Substitutions in a nanobody against a redoxin domain-containing protein

The target is a redoxin domain-containing protein from Alphaproteobacteria.

Target sequence: MLKPGTKIPELEFPLLAGGSWALQPEANARLRLISFYRGAFCGFCTRFMQQLNDLHTEFAELGIDLAGVSVDSRAVAQAWAKKNQIDKVSVGYGLLRKDVEACGIFASHFSRDGQELYFAEPALWLVKPDGELYLTIQSSVSCGRPDLESLVAGLKLLAVQGFPTRGNA

Starting nanobody, numbered sequentially along the chain: DVQLVESGGGLVQAGGSLRLSCAASGFTFSSYVMYWGRQAPGKGREWVSGILSNSTITAYASSVKGRFTISRDNAKNTLYLQMNNLKPEDTALYYCARFSFKRGTPSYWGQGTQVTVSS

Here is the predicted structure of the unmutated complex.
Amino acid sequence: MLKPGTKIPELEFPLLAGGSWALQPEANARLRLISFYRGAFCGFCTRFMQQLNDLHTEFAELGIDLAGVSVDSRAVAQAWAKKNQIDKVSVGYGLLRKDVEACGIFASHFSRDGQELYFAEPALWLVKPDGELYLTIQSSVSCGRPDLESLVAGLKLLAVQGFPTRGNA
Amino acid sequence: DVQLVESGGGLVQAGGSLRLSCAASGFTFSSYVMYWGRQAPGKGREWVSGILSNSTITAYASSVKGRFTISRDNAKNTLYLQMNNLKPEDTALYYCARFSFKRGTPSYWGQGTQVTVSS
């Protein structure tokens, strides 16, 4: 599990809207909230991502861009985002197993109908523009997610405090 | 270009009051979290207070809570710090700062305004 205040490892994944998500220490870099989710099969993940989408304006006011990513294929992620009206979060797809492992995110798999289904378990990161991990929340199971209204309220307080580094002792 | 110009400092006796102003230009003031910081002689700069772009949330360092009030007038692109019941330990050079989306932290651009509190 990565420690806050450290730089995240190299991470890149393609986006439904085109291009890729990657750390860019350039002039237009912003704070980024990344939701790693289990995939389109997960009802808890869908509800969480819809809530995150609905709160887009709150995060934008804090200078935070929103992304979500799973191991799902482009086709599966695109159909899922359209069906569930997730249009204000940048939706990534094709997250690689090596990147899940390098990021220290919990993962699960099981066999169904002779096929292995690998997926990342829920994780939420807030990353500063230079790649510093500011906030990390993760769970080994589908139900471990923060209350997003409380998270937004807490982030507003942290913002007016200047986003002081926490959890790095 | 971003400019922040602090004013309103001065010499005041303990127990007195001052109101600091920060005139902002070169950016959309109403879209940014704004801050006051201060630097006492021989010390590092410390965060004093912050205010959300729409003023709905403010926060204060414990040393000034209850005595200082941050506010903003987005129509005038101006940030304020009302300082009441001033103490000698409030003596410092006071700066305003804007949230830097690029850095993810406050950034200070002004020369500051000196506040000196005599006993």
């Amino acid at each position: 599990m990565l420690k806050p205040g450290t730089k995240i490892p190299e991470l890149e994944f393609p986006l439904l809207a085109g291009g890729s998500w990657a750390l860019q220490p350039e002039a237009n870099a912003r704070l980024r909230l990344i939701s790693f989710y289990r995939g389109a099969f997960c009802g808890f993940c869908t509800r969480f991502m819809q809530q995150l989408n609905d709160l887009h304006t709150e995060f934008a006011e804090l200078g935070i861009d929103l992304a979500g990513v799973s191991v799902d294929s482009r086709a599966v992620a695109q159909a899922w985002a359209k069906k569930n009206q997730i249009d204000k979060v940048s939706v990534g797809y094709g997250l690689l197993r090596k990147d899940v492992e390098a990021c220290g995110i919990f993962a699960s798999h099981f066999s169904r109908d002779g096929q292995e289904l690998y997926f990342a378990e829920p994780a939420l990161w807030l990353v500063k523009p230079d790649g510093e991990l500011y906030l990390t929340i993760q769970s080994s199971v589908s139900c471990g997610r923060p209350d997003l209204e409380s998270l937004v309220a807490g982030l507003k307080l942290l913002a007016v405090q200047g986003f002081p580094t926490r959890g790095n002792a | 270009d971003v400019q922040l110009v602090e004013s309103g400092g001065g010499l005041v006796q303990a127990g007195g009051s001052l109101r600091l102003s920060c005139a902002a230009s070169g950016f959309t003031f109403s879209s940014y979290v704004m801050y006051w910081g201060r630097q006492a002689p021989g010390k590092g700069r410390e965060w004093v207070s912050g205010i959300l772009s729409n003023s709905t949330i403010t926060a204060y360092a414990s040393s000034v809570k209850g005595r200082f009030t941050i506010s903003r007038d987005n129509a005038k692109n101006t940030l304020y710090l009302q300082m009441n019941n001033l103490k000698p330990e409030d003596t410092a050079l006071y700066y305003c700062a804007r949230f830097s989306f690029k850095r993810g932290t406050p950034s200070y651009w002004g020369q500051g305004t000196q506040v000196t509190v005599s006993s």

All structures and binding outcomes described here come from computation, and none has been measured.

1. The first design combines Y35V, I51V and L52K, and it scores far below its parent, the starting nanobody. In the parent, Y35 of CDR1 hydrogen-bonds to the backbone of target A159 and rests against target V160 and G162. In CDR2, L52 lies against target K156 and V160, while I51 only grazes V160. The variant has no reliable modelled pose. Valine cannot make the tyrosine's hydrogen bond, and a lysine beside target K156 may be repelled, but the three effects cannot be separated.

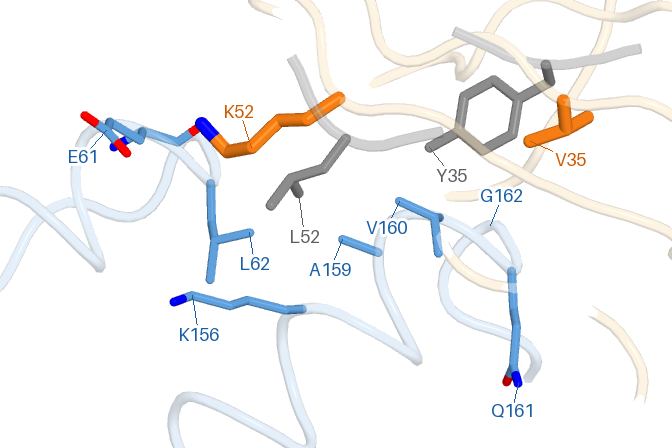
L52K and Y35V, with old side chains in gray, new ones in orange and target residues, including K156, A159 and V160, in blue. Each close-up shows one of several predicted models, with close polar atoms joined by dashes; some don't hold up in repeat predictions, and the text doesn't count them.

2. G50A, in CDR2, is predicted to be strongly deleterious. The parent's G50 makes only marginal contact with target V160, and with alanine there the nanobody cannot be placed confidently. Since the substitution adds just a methyl group, the likely explanation is that there is no room for a side chain, or that the backbone needs glycine's flexibility.

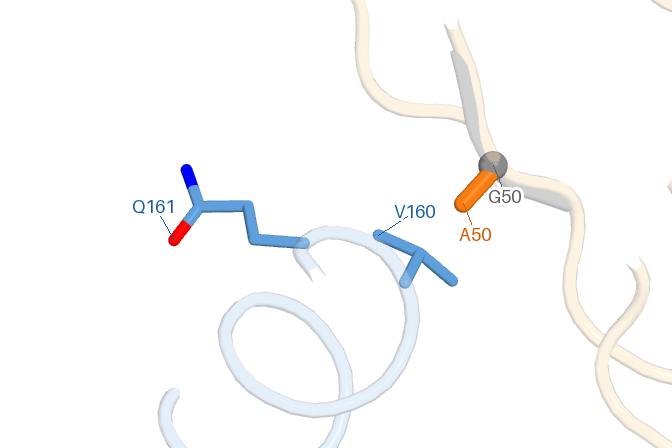
G50A laid onto the parent's pose, beside target V160 and Q161.

3. With G104Q in CDR3, predicted binding is reduced. G104 sits at the edge of contact with target L31, K128, P129, G162 and F163, and the glutamine variant yields no dependable pose. Much of this patch is nonpolar, so a polar amide might give up water there without finding a hydrogen-bond partner.

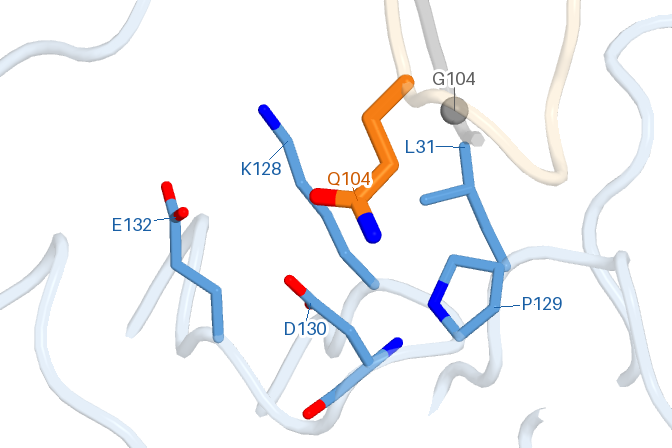
G104Q near target L31, K128 and P129.

4. Y35M, G50I and T58S together score far below the parent. Y35 loses the hydroxyl that bonds to the backbone of target A159, while positions 50 and 58 start out only brushing target V160. The new binding geometry is uncertain. Given the result for alanine, isoleucine at position 50 is a plausible culprit, although this design does not isolate it.

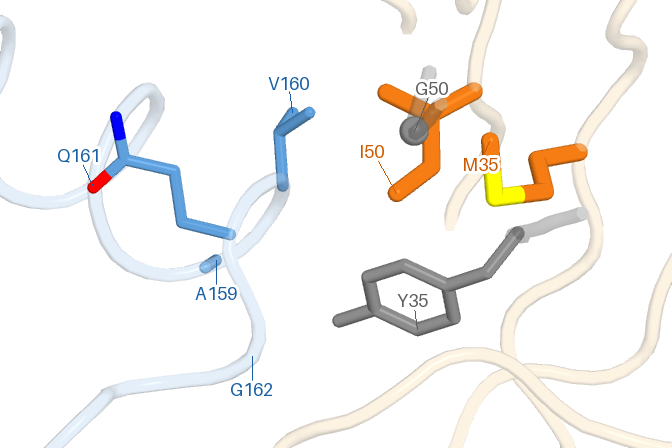
Y35M and G50I with target A159, V160, Q161 and G162.

5. The combination of Y35F, G50V and F101Y greatly reduces predicted binding. Phenylalanine keeps the ring at position 35 but cannot bond to target A159, valine adds bulk at position 50, and tyrosine adds a hydroxyl to the CDR3 ring that rests on target G63. No trustworthy pose emerges. Because G50 changes too, the result cannot tell us what the Y35 hydroxyl alone is worth.

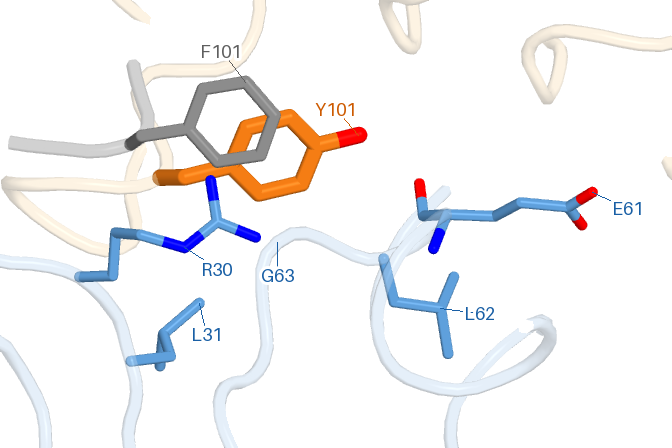
F101Y laid onto the parent's pose, near target R30, L31, L62 and G63.

6. I57L, in CDR2, leaves predicted binding essentially unchanged. Leucine keeps the isoleucine's contacts with target K156 and V160 and also reaches target L157, while nanobody A59 settles against V160. These added contacts bring no evident benefit, a reminder that touching more of the target need not mean fitting it better. The parent keeps I57.

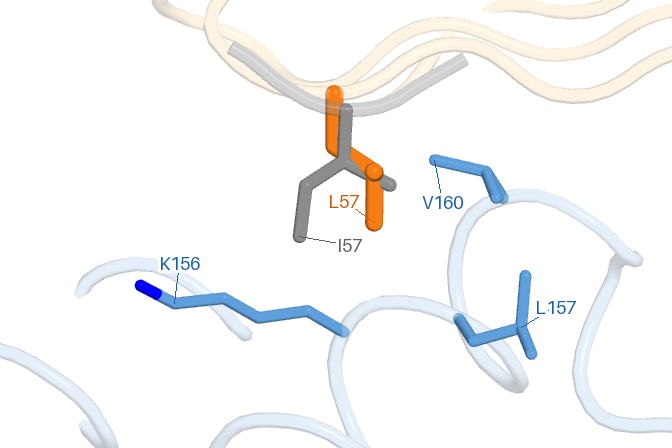
I57L beside target K156, L157 and V160.

7. Y35N is predicted to be strongly deleterious. Asparagine can form hydrogen bonds, but it is much shorter than tyrosine, and the variant has no well-defined pose. It probably can neither reach the backbone of target A159 nor replace the ring's packing against target V160 and G162. As a single substitution, it shows that position 35 matters in its own right.

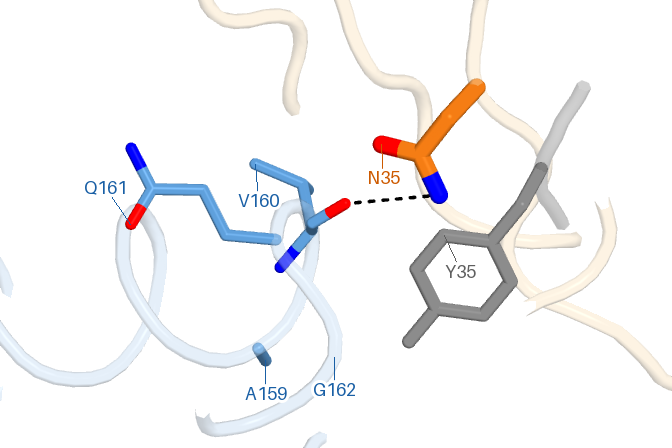
Y35N with target A159, V160, Q161 and G162.

8. With I57V, predicted binding is improved. Valine touches the same target residues as isoleucine, K156 and V160, so the contacts do not explain the gain. It remains hydrophobic and beta-branched while being one carbon smaller, which may let it sit more comfortably against the target helix. This design becomes the parent, and V57 is carried forward.

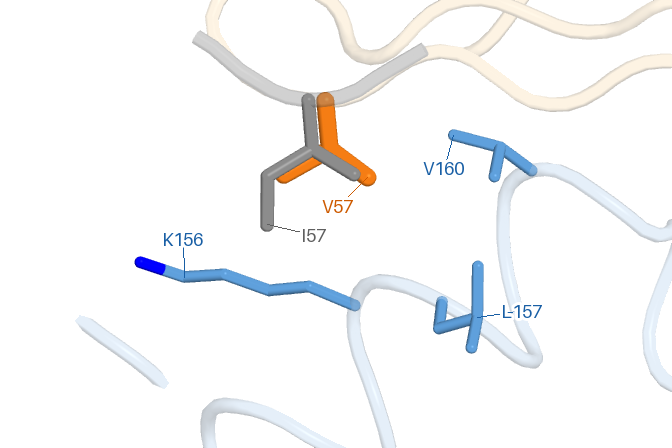
I57V beside target K156, L157 and V160.

9. L52A scores far below the parent. Leucine covers target K156 and V160, whereas the alanine variant cannot be positioned with confidence. Lysine has a long hydrocarbon stem, so these two residues, a helical turn apart, can offer a shared nonpolar surface. A lone methyl group is presumably too short to cover it.

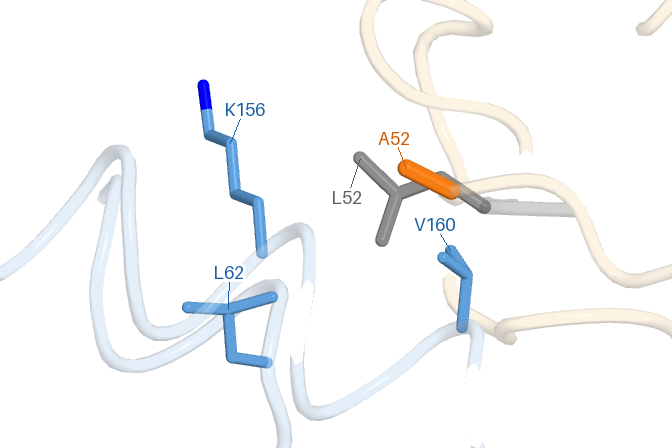
L52A near target L62, K156 and V160.

10. Predicted binding is reduced by L52I. Isoleucine retains the contact with target K156 and picks up target L62, but it loses V160. Leucine and isoleucine have the same atoms and differ in where they branch, so the result suggests that this position needs a particular shape as well as hydrophobicity.

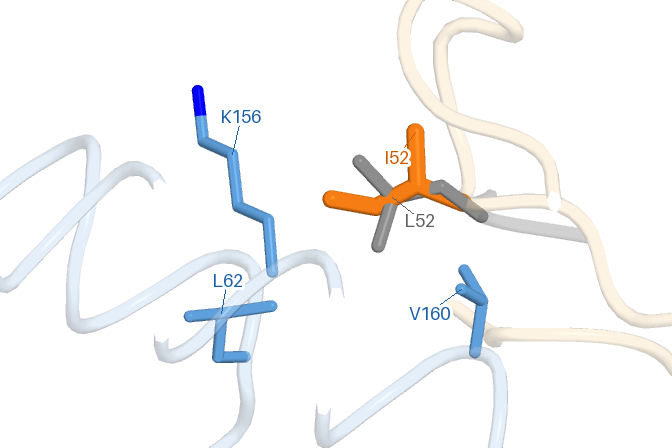
L52I near target L62, K156 and V160.

11. F101L, in CDR3, is predicted to be beneficial. Phenylalanine rests on target G63, while leucine only skims target A29, R30, G63 and P129. A backbone hydrogen bond between nanobody G104 and target K128 also disappears. The contacts therefore give no clear reason for the improvement, though a smaller side chain might ease crowding in the loop. The parent now carries I57V and F101L.

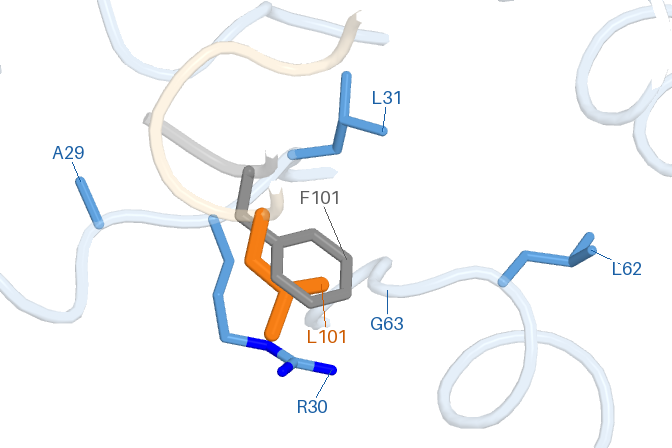
F101L among target A29, R30, L31 and G63.

12. G104L scores below the parent. In place of glycine's light contacts across the patch around target K128 and F163, leucine presses against target L31, and nanobody F99 loses its own contact with L31. One reading is that the two large side chains compete for the same surface, so that the new contact displaces an existing one.

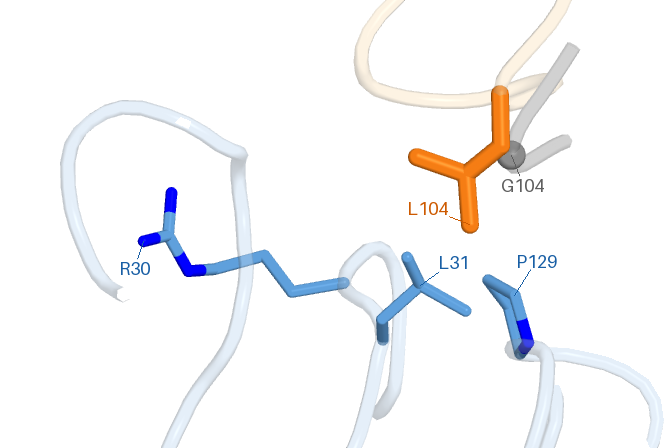
G104L near target R30, L31 and P129.

13. When K102L, G104L and T105R are made together in CDR3, predicted binding is reduced. L104 now nestles against target L31, K128, Y134 and F163, but positions 102 and 105 stay peripheral, with L102 grazing target K128 and P129 and R105 grazing target G162. Nanobody V33 gains target A159, and L101 gains target L31 as F99 loses it. The broader packing does not account for the decline. Arginine may be unwelcome at a position that lay near the positively charged target K128, but its effect is not isolated.

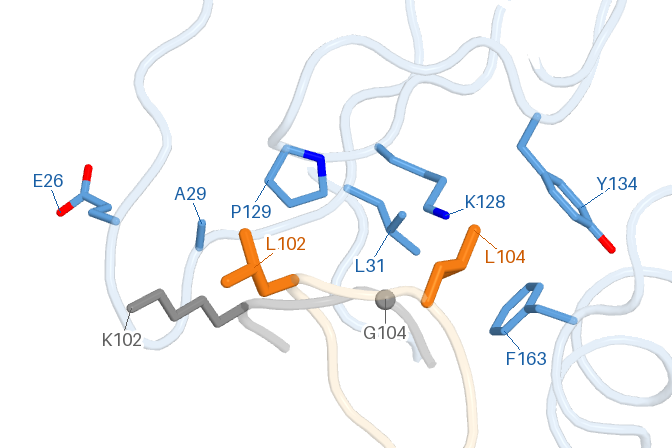
G104L and K102L with target L31, K128, P129, Y134 and F163.

14. L52W is predicted to be deleterious. Tryptophan preserves leucine's contacts with target K156 and V160 and extends to target E61 and L62, so lost contact is not the explanation. The large, rigid ring may simply fit less well. Alanine, isoleucine and tryptophan all score below leucine, which points to a site selective for both size and shape.

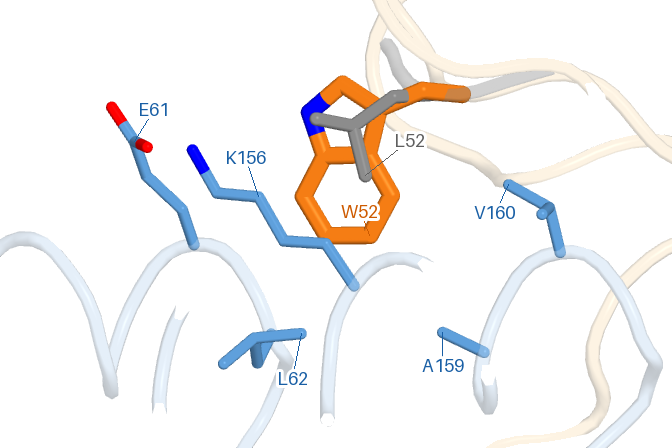
L52W among target E61, L62, K156 and V160.

15. The design with F99L, K102L and G104L scores above the parent. L99 keeps the contact with target F163 but gives up target L31. L104 fills the patch that glycine only skirted, lying against target L31, K128, Y134 and F163, and L102 rests on target P129, which lysine merely brushed. Nanobody V33 gains target A159, L101 gains target L31, and R103 makes a backbone hydrogen bond with target K128. A smaller residue at position 99 may make room for L104, which would fit designs 12 and 13, where F99 remains. However, design 13 also carries T105R, so F99L cannot take sole credit. All three substitutions pass into the new parent.

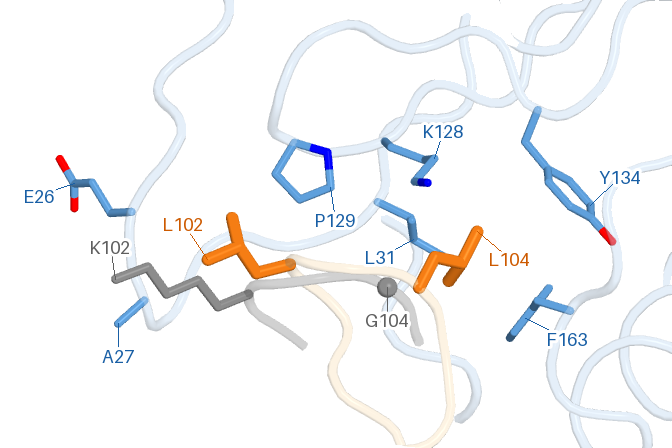
G104L and K102L with target L31, K128, P129, Y134 and F163.

16. Y35I greatly reduces predicted binding. The parent's tyrosine still bonds to the backbone of target A159 and lies against target V160 and G162, while the variant has no reliable pose. Isoleucine is hydrophobic but lacks the flat ring and the hydroxyl, so nonpolar bulk alone seems insufficient here, even with the remodelled CDR3.

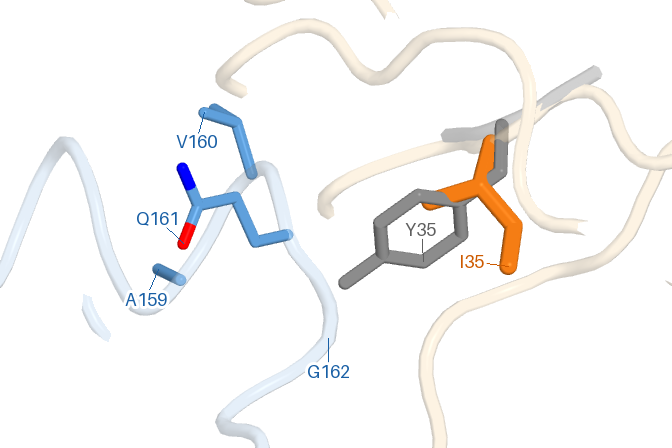
Y35I with target A159, V160, Q161 and G162.

17. Y35Q scores far below the parent. Glutamine reaches farther than asparagine and could in principle donate a hydrogen bond to target A159, yet the complex again cannot be modelled with confidence. A flexible amide is apparently no replacement for a rigid ring that covers target V160 and G162 while holding its hydroxyl in place.

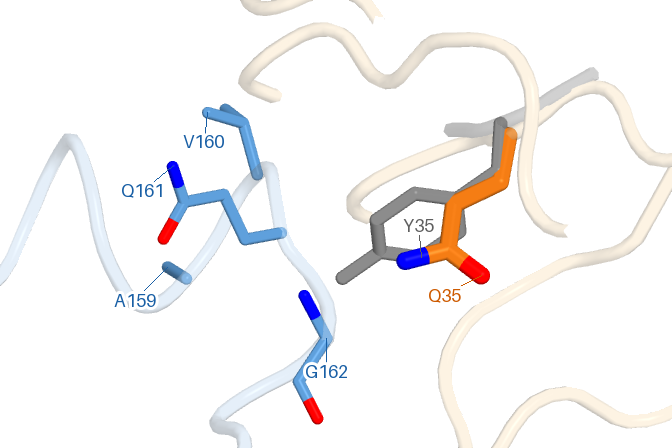
Y35Q with target A159, V160, Q161 and G162.

The best design overall is design 15, which carries I57V, F99L, F101L, K102L and G104L. Its predicted binding is greatly improved over that of the starting nanobody, and its interface is modelled with confidence.

Final sequence: DVQLVESGGGLVQAGGSLRLSCAASGFTFSSYVMYWGRQAPGKGREWVSGILSNSTVTAYASSVKGRFTISRDNAKNTLYLQMNNLKPEDTALYYCARLSLLRLTPSYWGQGTQVTVSS

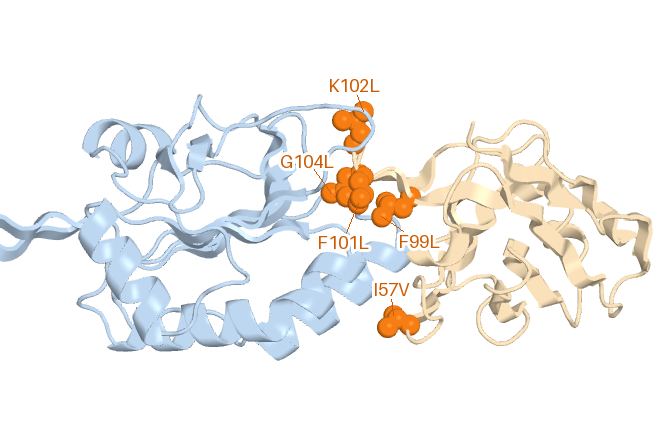
The whole final complex, with the target in pale blue, the nanobody in pale orange and the side chains that differ from the start as orange spheres.

The predictions favor a binder that grips the end of the target helix around K156, A159 and V160. On the nanobody, this calls for tyrosine at position 35, supplying both packing and a hydrogen bond to the target backbone, along with glycine at 50 and leucine at 52. Position 57 accepts each branched aliphatic residue tried, with valine preferred. Nanobody V33 and A59 add packing, and framework W47 bonds to the backbone of target V160, although these three are untested by substitution.

At the neighboring target patch of L31, K128, P129, Y134 and F163, the predictions favor leucines in CDR3. The one at position 101 helps by itself, while those at 99, 102 and 104 are supported only as a set. The changes to avoid are replacing Y35, adding a side chain at 50, shrinking, rebranching or enlarging L52, and placing glutamine or leucine at 104 while F99 remains. On this target, a close fit of shape appears to count for more than extra bulk or extra contacts.